The starting design is a 125-residue nanobody set against a DUF4177 domain-containing protein from unclassified Chloroflexota.

Target: MVIKQDYGILTYYPGSETWVITFVSTTKEQNLEHRATASAGGVQEAVLEVLRLLGERGWEVFQVDGYIERDYPVYHLRRAVR

Starting binder: EVQLVESGGGLVQPGGSLRLSCAASGFTDDIVNGAWFRQAPGKEREGVSGINTLLSKTYYADSVKGRFTISSDNAKNTVYLQMNSLRPEDTAVYYCARLNYWREGRLSLDDVDYWGKGTLVTVSS

This is the structural model for those sequences.
């Protein structure tokens, strides 16, 4: 195995006054909790911005789990280790 | 191996300024979850300021807001703490840290993955 991949999961849920967007990964230094106030584009705009920023750091979404009975989608991301 | 090395501490008069630096090596990522904590004699270590370079977000304890500024230079793997309008109660050993989890709005000792050795800041007449 010459090149390894890191994996991450981005989720979001409503908090008391904000949306909470979380990213948890196999590279601990990348873990975060971001609190976003809904904008004119809603929570989706905030989620897309975090995804865009992660993309600038090499993360790519490769799977999204979304079902009618799920509260919110789960984004699965990967990135080559260094 | 992962290392954090602080510099910039020293003796300064009340109202003075110091700039602390935290140089990091052995990290493989370009996202920094960095923080400064401090510990005065006989007291518990407390969070001072934090920065997340993905979100471009900072945190400041209420006691230092408006006086301290955290910043980073990712090209140098260095996090800075600019301390202005220093007061005697700012006297402490200052530790840089890397967090394994950025939590917007707070700093917790439980989230620290790596500590520096500390640098002493003394604010006295």
């Amino acid at each position: 195995m010459v090149i390894k991949q890191d994996y991450g999961i981005l989720t979001y849920y409503p908090g008391s006054e904000t949306w909470v967007i979380t990213f948890v990964s196999t590279t601990k230094e990348q873990n975060l909790e971001h609190r976003a106030t809904a904008s004119a584009g809603g929570v989706q705009e905030a989620v897309l911005e975090v995804l865009r920023l992660l993309g600038e750091r090499g993360w790519e979404v490769f799977q999204v789990d979304g079902y009618i009975e799920r509260d919110y989608p789960v984004y699965h991301l990967r990135r080559a280790v260094r | 191996e992962v290392q954090l090395v602080e510099s910039g501490g020293g003796l300064v008069q009340p109202g003075g300024s110091l700039r602390l630096s935290c140089a990091a090596s052995g990290f493989t990522d370009d996202i920094v979850n960095g923080a400064w904590f401090r510990q005065a004699p006989g007291k518990e270590r407390e969070g001072v300021s934090g920065i997340n370079t993905l979100l471009s977000k900072t945190y400041y304890a209420d006691s230092v807001k408006g006086r301290f500024t955290i910043s980073s230079d990712n090209a140098k793997n260095t996090v800075y703490l600019q301390m202005n309008s220093l007061r005697p109660e700012d006297t402490a050993v200052y530790y840089c840290a890397r967090l394994n989890y950025w939590r917007e709005g707070r700093l917790s000792l439980d989230d620290v993955d790596y500590w520096g050795k500390g640098t002493l800041v003394t604010v006295s007449s």

Nothing here has been made or tested; structures and binding effects alike are predictions. Numbering runs sequentially along each chain, not by an antibody scheme.

The binder's CDR3 loop lies along a target strand, with its Trp102 and Glu104 hydrogen-bonded, backbone to backbone, to target Asn31 and Glu33. In CDR2, Leu54 nestles among target Leu32, Leu53, Leu54 and Arg57. In CDR1, Asp29 forms a salt bridge with target Arg79.

Q: Round 1 makes T28D and Y101W. Binder Thr28 grazes target Arg82, and Tyr101 rests against target Asn31, Leu32 and Glu33. Is predicted binding weaker?

A: Stronger, in fact, and both changes stay. Trp101 keeps those neighbours and adds target Thr22 and Val24, while Asp28 has no lasting contact. Binder Asp30 gains a salt bridge to target Arg82, and binder Asn100 pairs backbones with target Asn31. The larger ring plausibly helps by covering more surface, though neither change is tested alone.

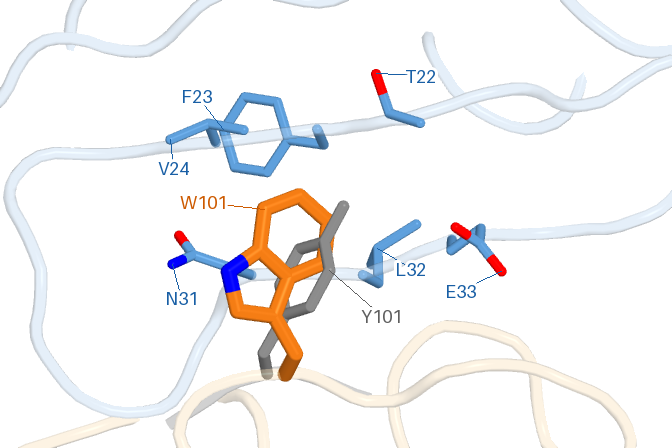
Y101W near target Val24 and Asn31 to Glu33, with the old side chain gray, the new one orange and target residues blue. Each close-up shows one of several predicted models, with close polar atoms joined by dashes; the description keeps to bonds found in a majority of the models.

Q: Consider L55V with D110G. Binder Leu55 touches target His34, while Asp110 has no regular target partner. Does the pair raise, lower or preserve predicted binding?

A: It lowers it, so the round 1 design stays. Val55 reaches target Leu32 as well as His34, but the recently gained salt bridge and backbone pairing disappear. Glycine may loosen CDR3, although the two effects cannot be separated here.

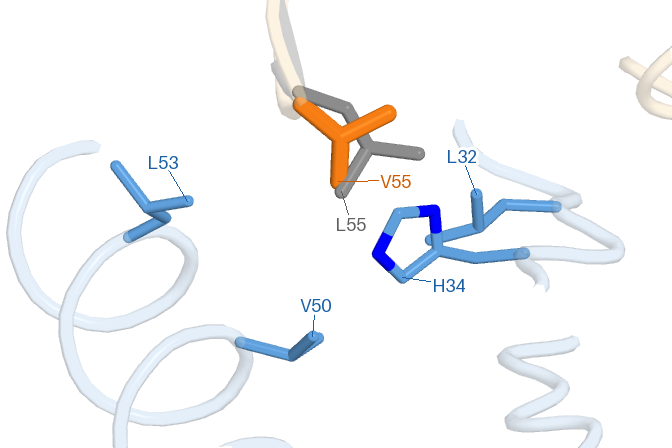
L55V beside target Leu32, His34, Val50 and Leu53.

Q: Binder Trp102 pairs with the target strand and leans on its Leu32; Leu109 makes no lasting contact. Is W102F with L109E predicted to be affinity-enhancing, affinity-reducing or neutral?

A: About neutral, and neither change is kept. Phe102 retains the backbone bonds but loses the touch on target Leu32. The pairing apparently does not require tryptophan.

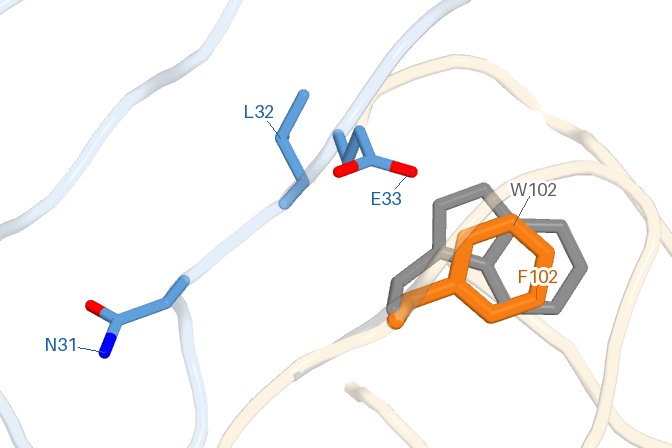
W102F beside target Asn31, Leu32 and Glu33.

Q: Binder Asp28 has no steady partner, while Leu54 sits among three target leucines and Arg57. What do D28F and L54E do to predicted affinity?

A: They lower it sharply, and the binder can no longer be placed reliably. Burying a charge among leucines is a likely cost, but D28F may contribute.

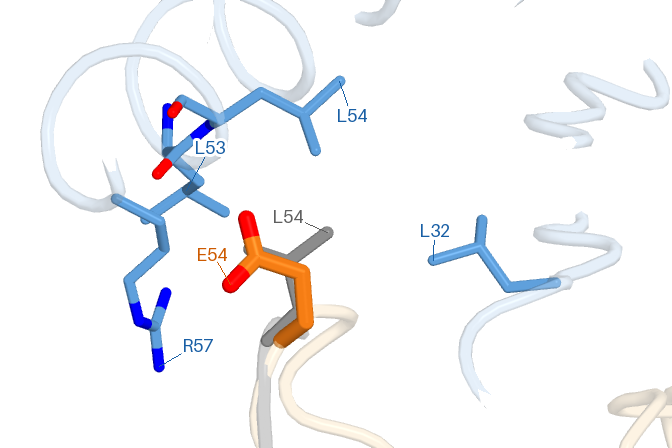
L54E, overlaid on the earlier design's pose, with target Leu32, Leu53, Leu54 and Arg57.

Q: Round 5 combines D28F, at that same unengaged position, with Y114K, whose tyrosine touches target Glu29. Is this a weaker binder in the model?

A: Yes, far weaker. Phe28 only brushes target Glu29, and Lys114 holds no contact. Binder Arg98 gains a salt bridge to target Glu29 but approaches the like-charged target Lys28. Losing the tyrosine and exposing a greasy ring could both hurt.

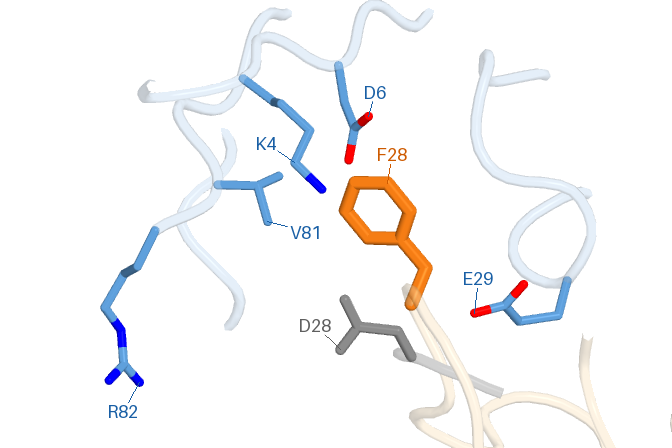
D28F with target Lys4, Asp6, Glu29, Val81 and Arg82.

Q: Consider L55V together with W102F. Binder Leu55 touches target His34, and Trp102 lies along the strand at target Leu32. Does computed binding rise, fall or hold?

A: It rises, making this the best design so far. Val55 and Phe102 both contact target Leu32, and the backbone bonds hold. Binder Asn52 and Lys57 also reach target Leu32 and His34, respectively. Neither change brought a gain with its earlier partner, so perhaps the two smaller side chains settle together, or those partners masked a benefit.

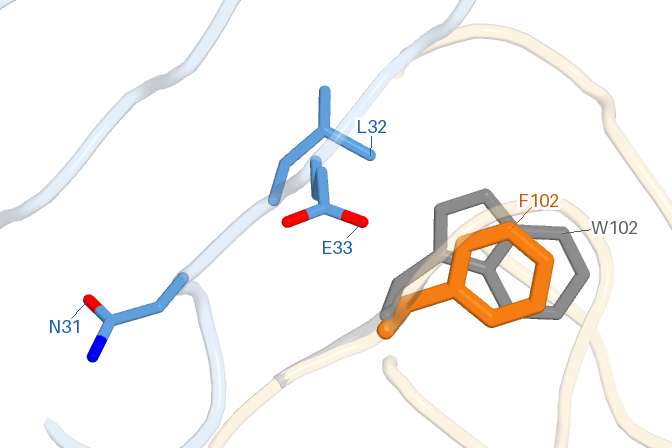
W102F with target Asn31, Leu32 and Glu33.

Q: Binder Ile31 lies against target Gln30 and Arg57, and Phe102 against target Leu32. How would you categorise I31Q with F102Q?

A: As strongly affinity-reducing, by prediction. The new Gln31 only skims target Arg57, and Gln102 loses both target Leu32 and the backbone bond to target Asn31. Both sites seem to prefer nonpolar bulk.

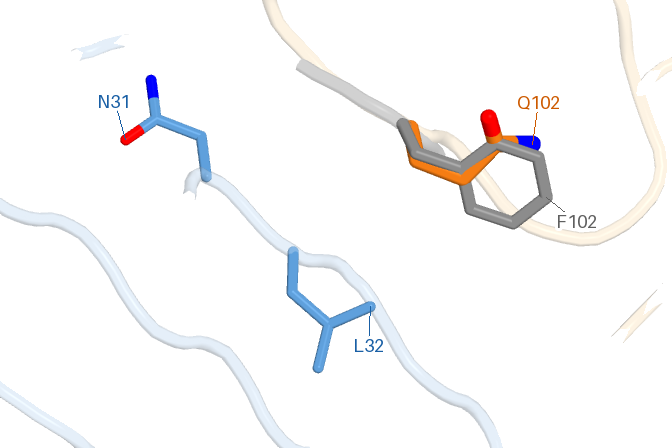
F102Q beside target Asn31 and Leu32.

Q: Binder Asp29 touches target Thr27, hydrogen-bonds to Gln30 and pairs with Arg79, while Phe102 covers target Leu32. What do D29A and F102Y do to affinity?

A: They are predicted to lower it. Tyr102 keeps the phenylalanine's contacts, but Ala29 is left grazing target Gln30. The lost polar bonds are the likelier cause.

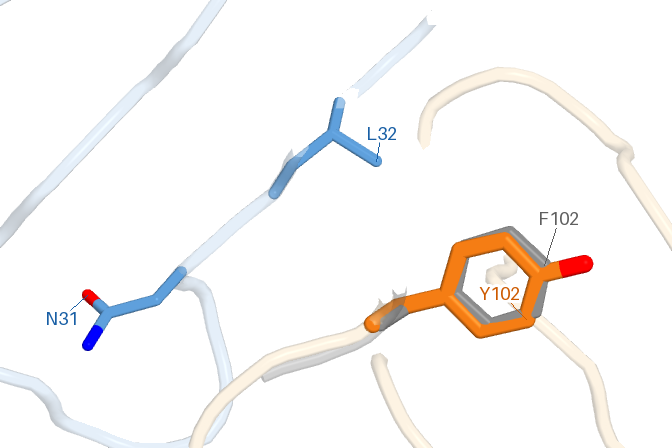
F102Y beside target Asn31 and Leu32.

Q: Binder Asn52 touches target Leu32, and Leu99 just reaches target Glu29. Do N52F and L99R weaken predicted binding?

A: Yes, greatly, and no dependable arrangement emerges. Two bulkier side chains may crowd the loops, but there are no contacts to confirm that.

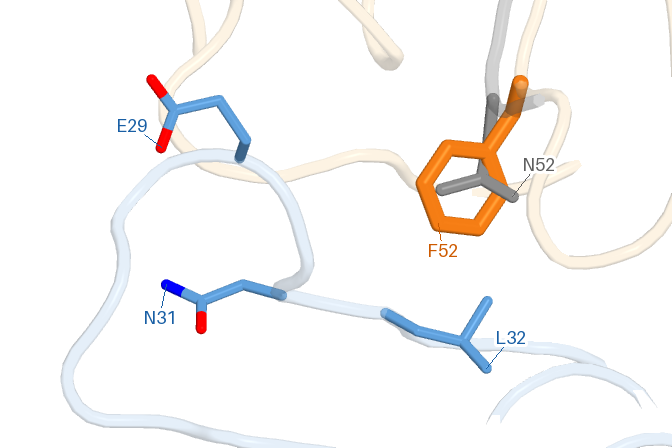
N52F near target Glu29, Asn31 and Leu32.

Q: Consider W101K and E104P. Binder Trp101 covers target Val24 and Asn31 to Glu33, while Glu104 hydrogen-bonds to target Glu33, His34 and Arg35. Is binding raised, lowered or preserved?

A: Predicted binding drops steeply, with no trustworthy placement. Lysine lacks the broad ring and proline lacks a backbone NH, so both could undermine the hold on the strand.

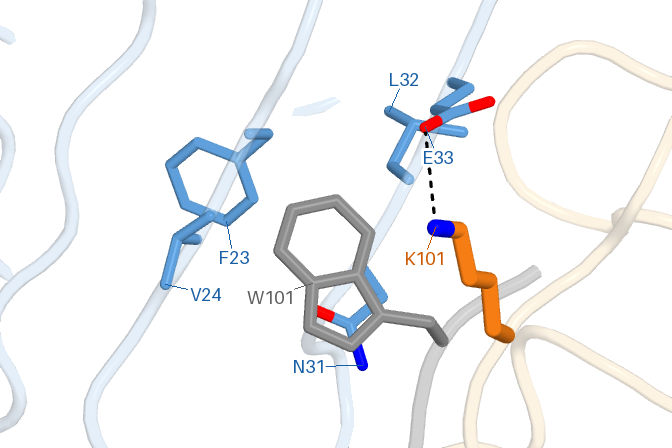
W101K with target Phe23, Val24 and Asn31 to Glu33.

Q: Binder Leu54 meets the target helix at Leu53, Leu54 and Arg57, and binder Leu99 brushes target Glu29. Is L54Y with L99G enhancing, reducing or neutral for predicted affinity?

A: Heavily reducing, and the binder's position becomes uncertain. Tyrosine may be too large for the site, and glycine may slacken the base of CDR3.

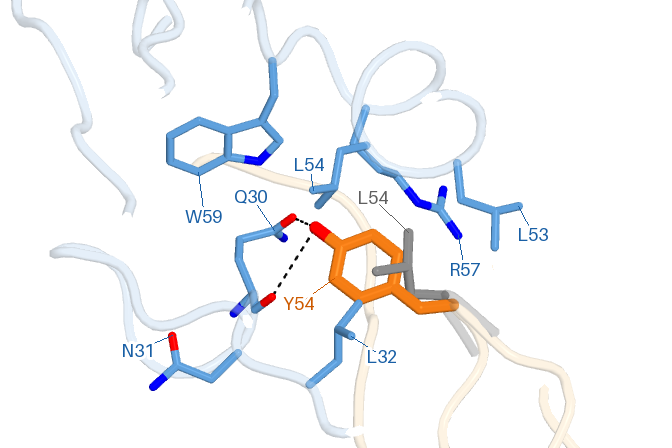
L54Y among target Leu32, Leu53, Leu54, Arg57 and Trp59.

Q: Binder Trp101 spans target Val24 and the paired strand, and Arg103 forms a salt bridge with target Glu33. What do W101T and R103N do to modelled affinity?

A: They cut it severely, leaving no credible complex. Giving up both a wide ring and a charge pair is a plausible reason.

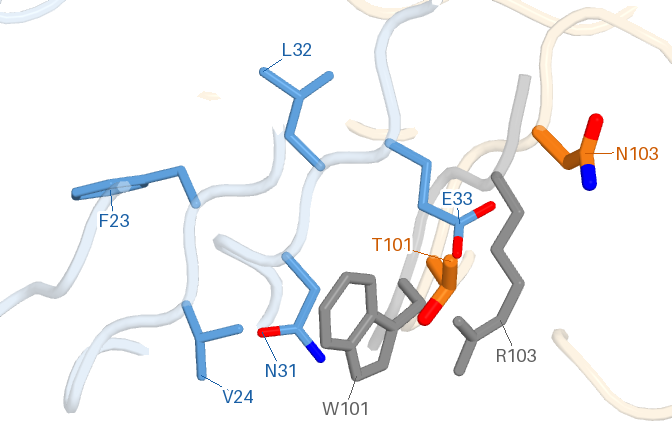
W101T and R103N with target Phe23, Val24 and Asn31 to Glu33.

Q: Binder Asp28 now grazes target Arg82, and Asp29 bonds with target Gln30 and Arg79. Do D28Y and D29R make a weaker binder?

A: Yes, by prediction. Tyr28 skims target Glu29, Arg29 finds no stable partner, and binder Asn100 loses its bonds to target Asn31. A positive charge probably sits poorly near target Arg79.

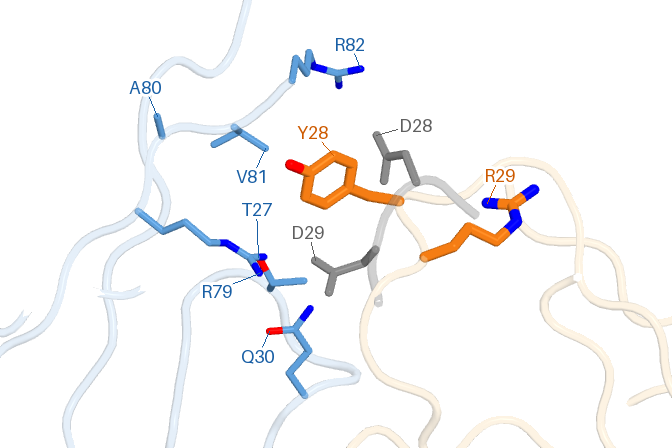
D29R and D28Y near target Thr27, Gln30, Arg79 and Arg82.

Q: Consider F102W and E104P, at two binder positions that pair with the backbone of target Glu33. Does expected binding rise, fall or hold?

A: It falls a long way. Trp102 keeps the same contacts, whereas Pro104 touches target Glu33 and Arg35 without any of the glutamate's hydrogen bonds. Since tryptophan serves at 102 in earlier designs, proline is the main suspect.

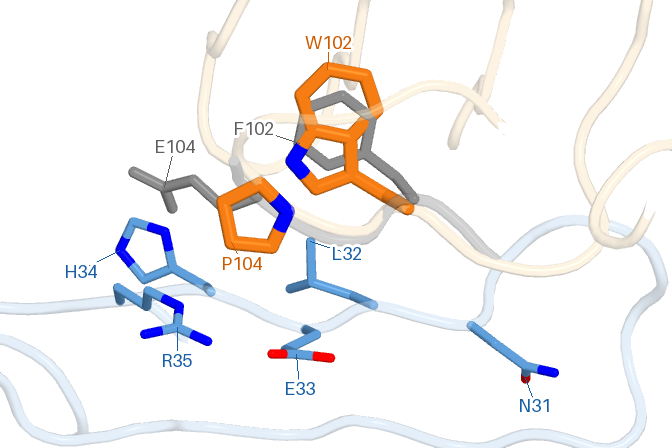
F102W and E104P along target Asn31 to Arg35.

Q: Binder Val55 contacts target Leu32 and His34, and Arg103 pairs with target Glu33. Which category fits V55L with R103Y?

A: Strongly affinity-reducing, as computed. Leu55 keeps both neighbours and Tyr103 still touches target Glu33, but the salt bridges to it from binder positions 103 and 106 are gone. That lost charge pairing may explain much of the drop.

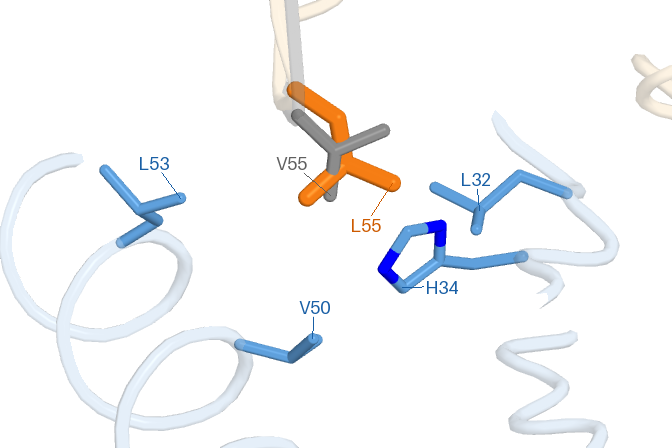
V55L beside target Leu32, His34, Val50 and Leu53.

Q: Binder Val55 sits by target Leu32 and His34, and Asn100 hydrogen-bonds to target Asn31. What do V55Y and N100H do to predicted affinity?

A: They lower it drastically, and the model cannot settle on a complex. The rings may be too big for these close-fitting positions.

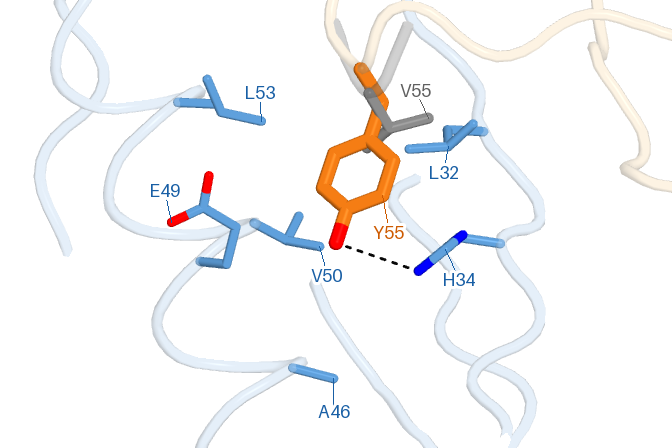
V55Y near target Leu32, His34, Glu49, Val50 and Leu53.

Q: W101D and E104P replace the binder's ring over target Val24 and its glutamate bonded to target Glu33, His34 and Arg35. Is predicted binding weaker?

A: Yes, much weaker, with no reliable placement. Lost ring coverage and broken strand pairing probably add up.

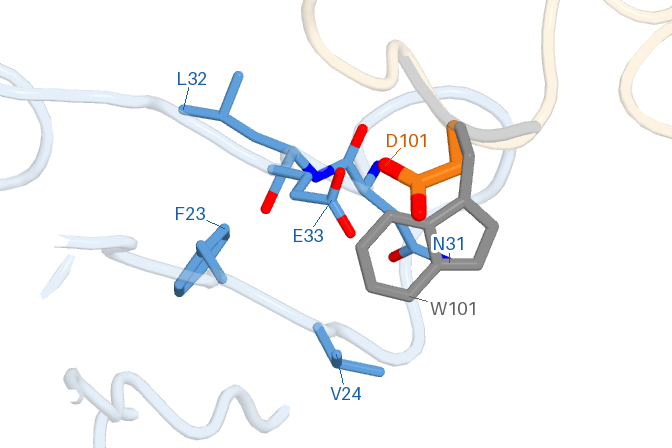
W101D, overlaid on the earlier design's pose, with target Val24 and Asn31 to Glu33.

Q: Consider D28R and I31N. Binder Asp28 lightly touches target Arg82, and Ile31 rests on target Gln30 and Arg57. Is predicted binding raised, lowered or preserved?

A: Lowered. Arg28 gains a salt bridge to target Asp6 and a contact with Val81, but the new Asn31 only brushes target Glu29, and binder Asp30 leaves target Arg57. The lost packing seems to outweigh the new charge pair.

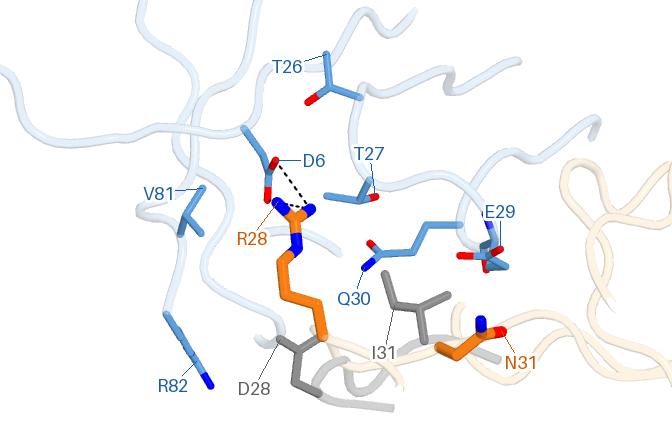
I31N and D28R with target Asp6, Glu29, Gln30, Val81 and Arg82.

The best design overall comes from round 6. It carries T28D, L55V, Y101W and W102F, and is predicted to bind far better than the start.

Final binder: EVQLVESGGGLVQPGGSLRLSCAASGFDDDIVNGAWFRQAPGKEREGVSGINTLVSKTYYADSVKGRFTISSDNAKNTVYLQMNSLRPEDTAVYYCARLNWFREGRLSLDDVDYWGKGTLVTVSS

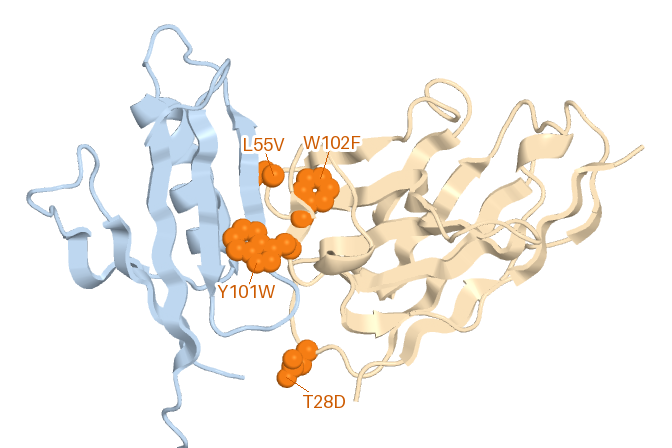
The final complex, with the target pale blue, the binder pale orange and side chains that differ from the start as orange spheres.

What does this target want? Changes always come in pairs here, so single-position preferences are inferences. The predictions favor a CDR3 that pairs backbones with target Asn31 and Glu33 through binder positions 100, 102 and 104. Along that stretch they favor asparagine at 100, a broad tryptophan at 101, an aromatic ring at 102, arginine at 103 facing target Glu33, and glutamate at 104.

Around target Leu32 and the helix, they favor modest nonpolar side chains, as in binder Leu54 and Val55. In CDR1, they favor Asp29 facing target Arg79, and Ile31 against target Gln30 and Arg57. On the binder, they argue against proline at 104, small or charged residues at 101, polar replacements at 31, losing the charge at 29 or 103, adding one at 54, and bulky rings at 52, 54 or 55.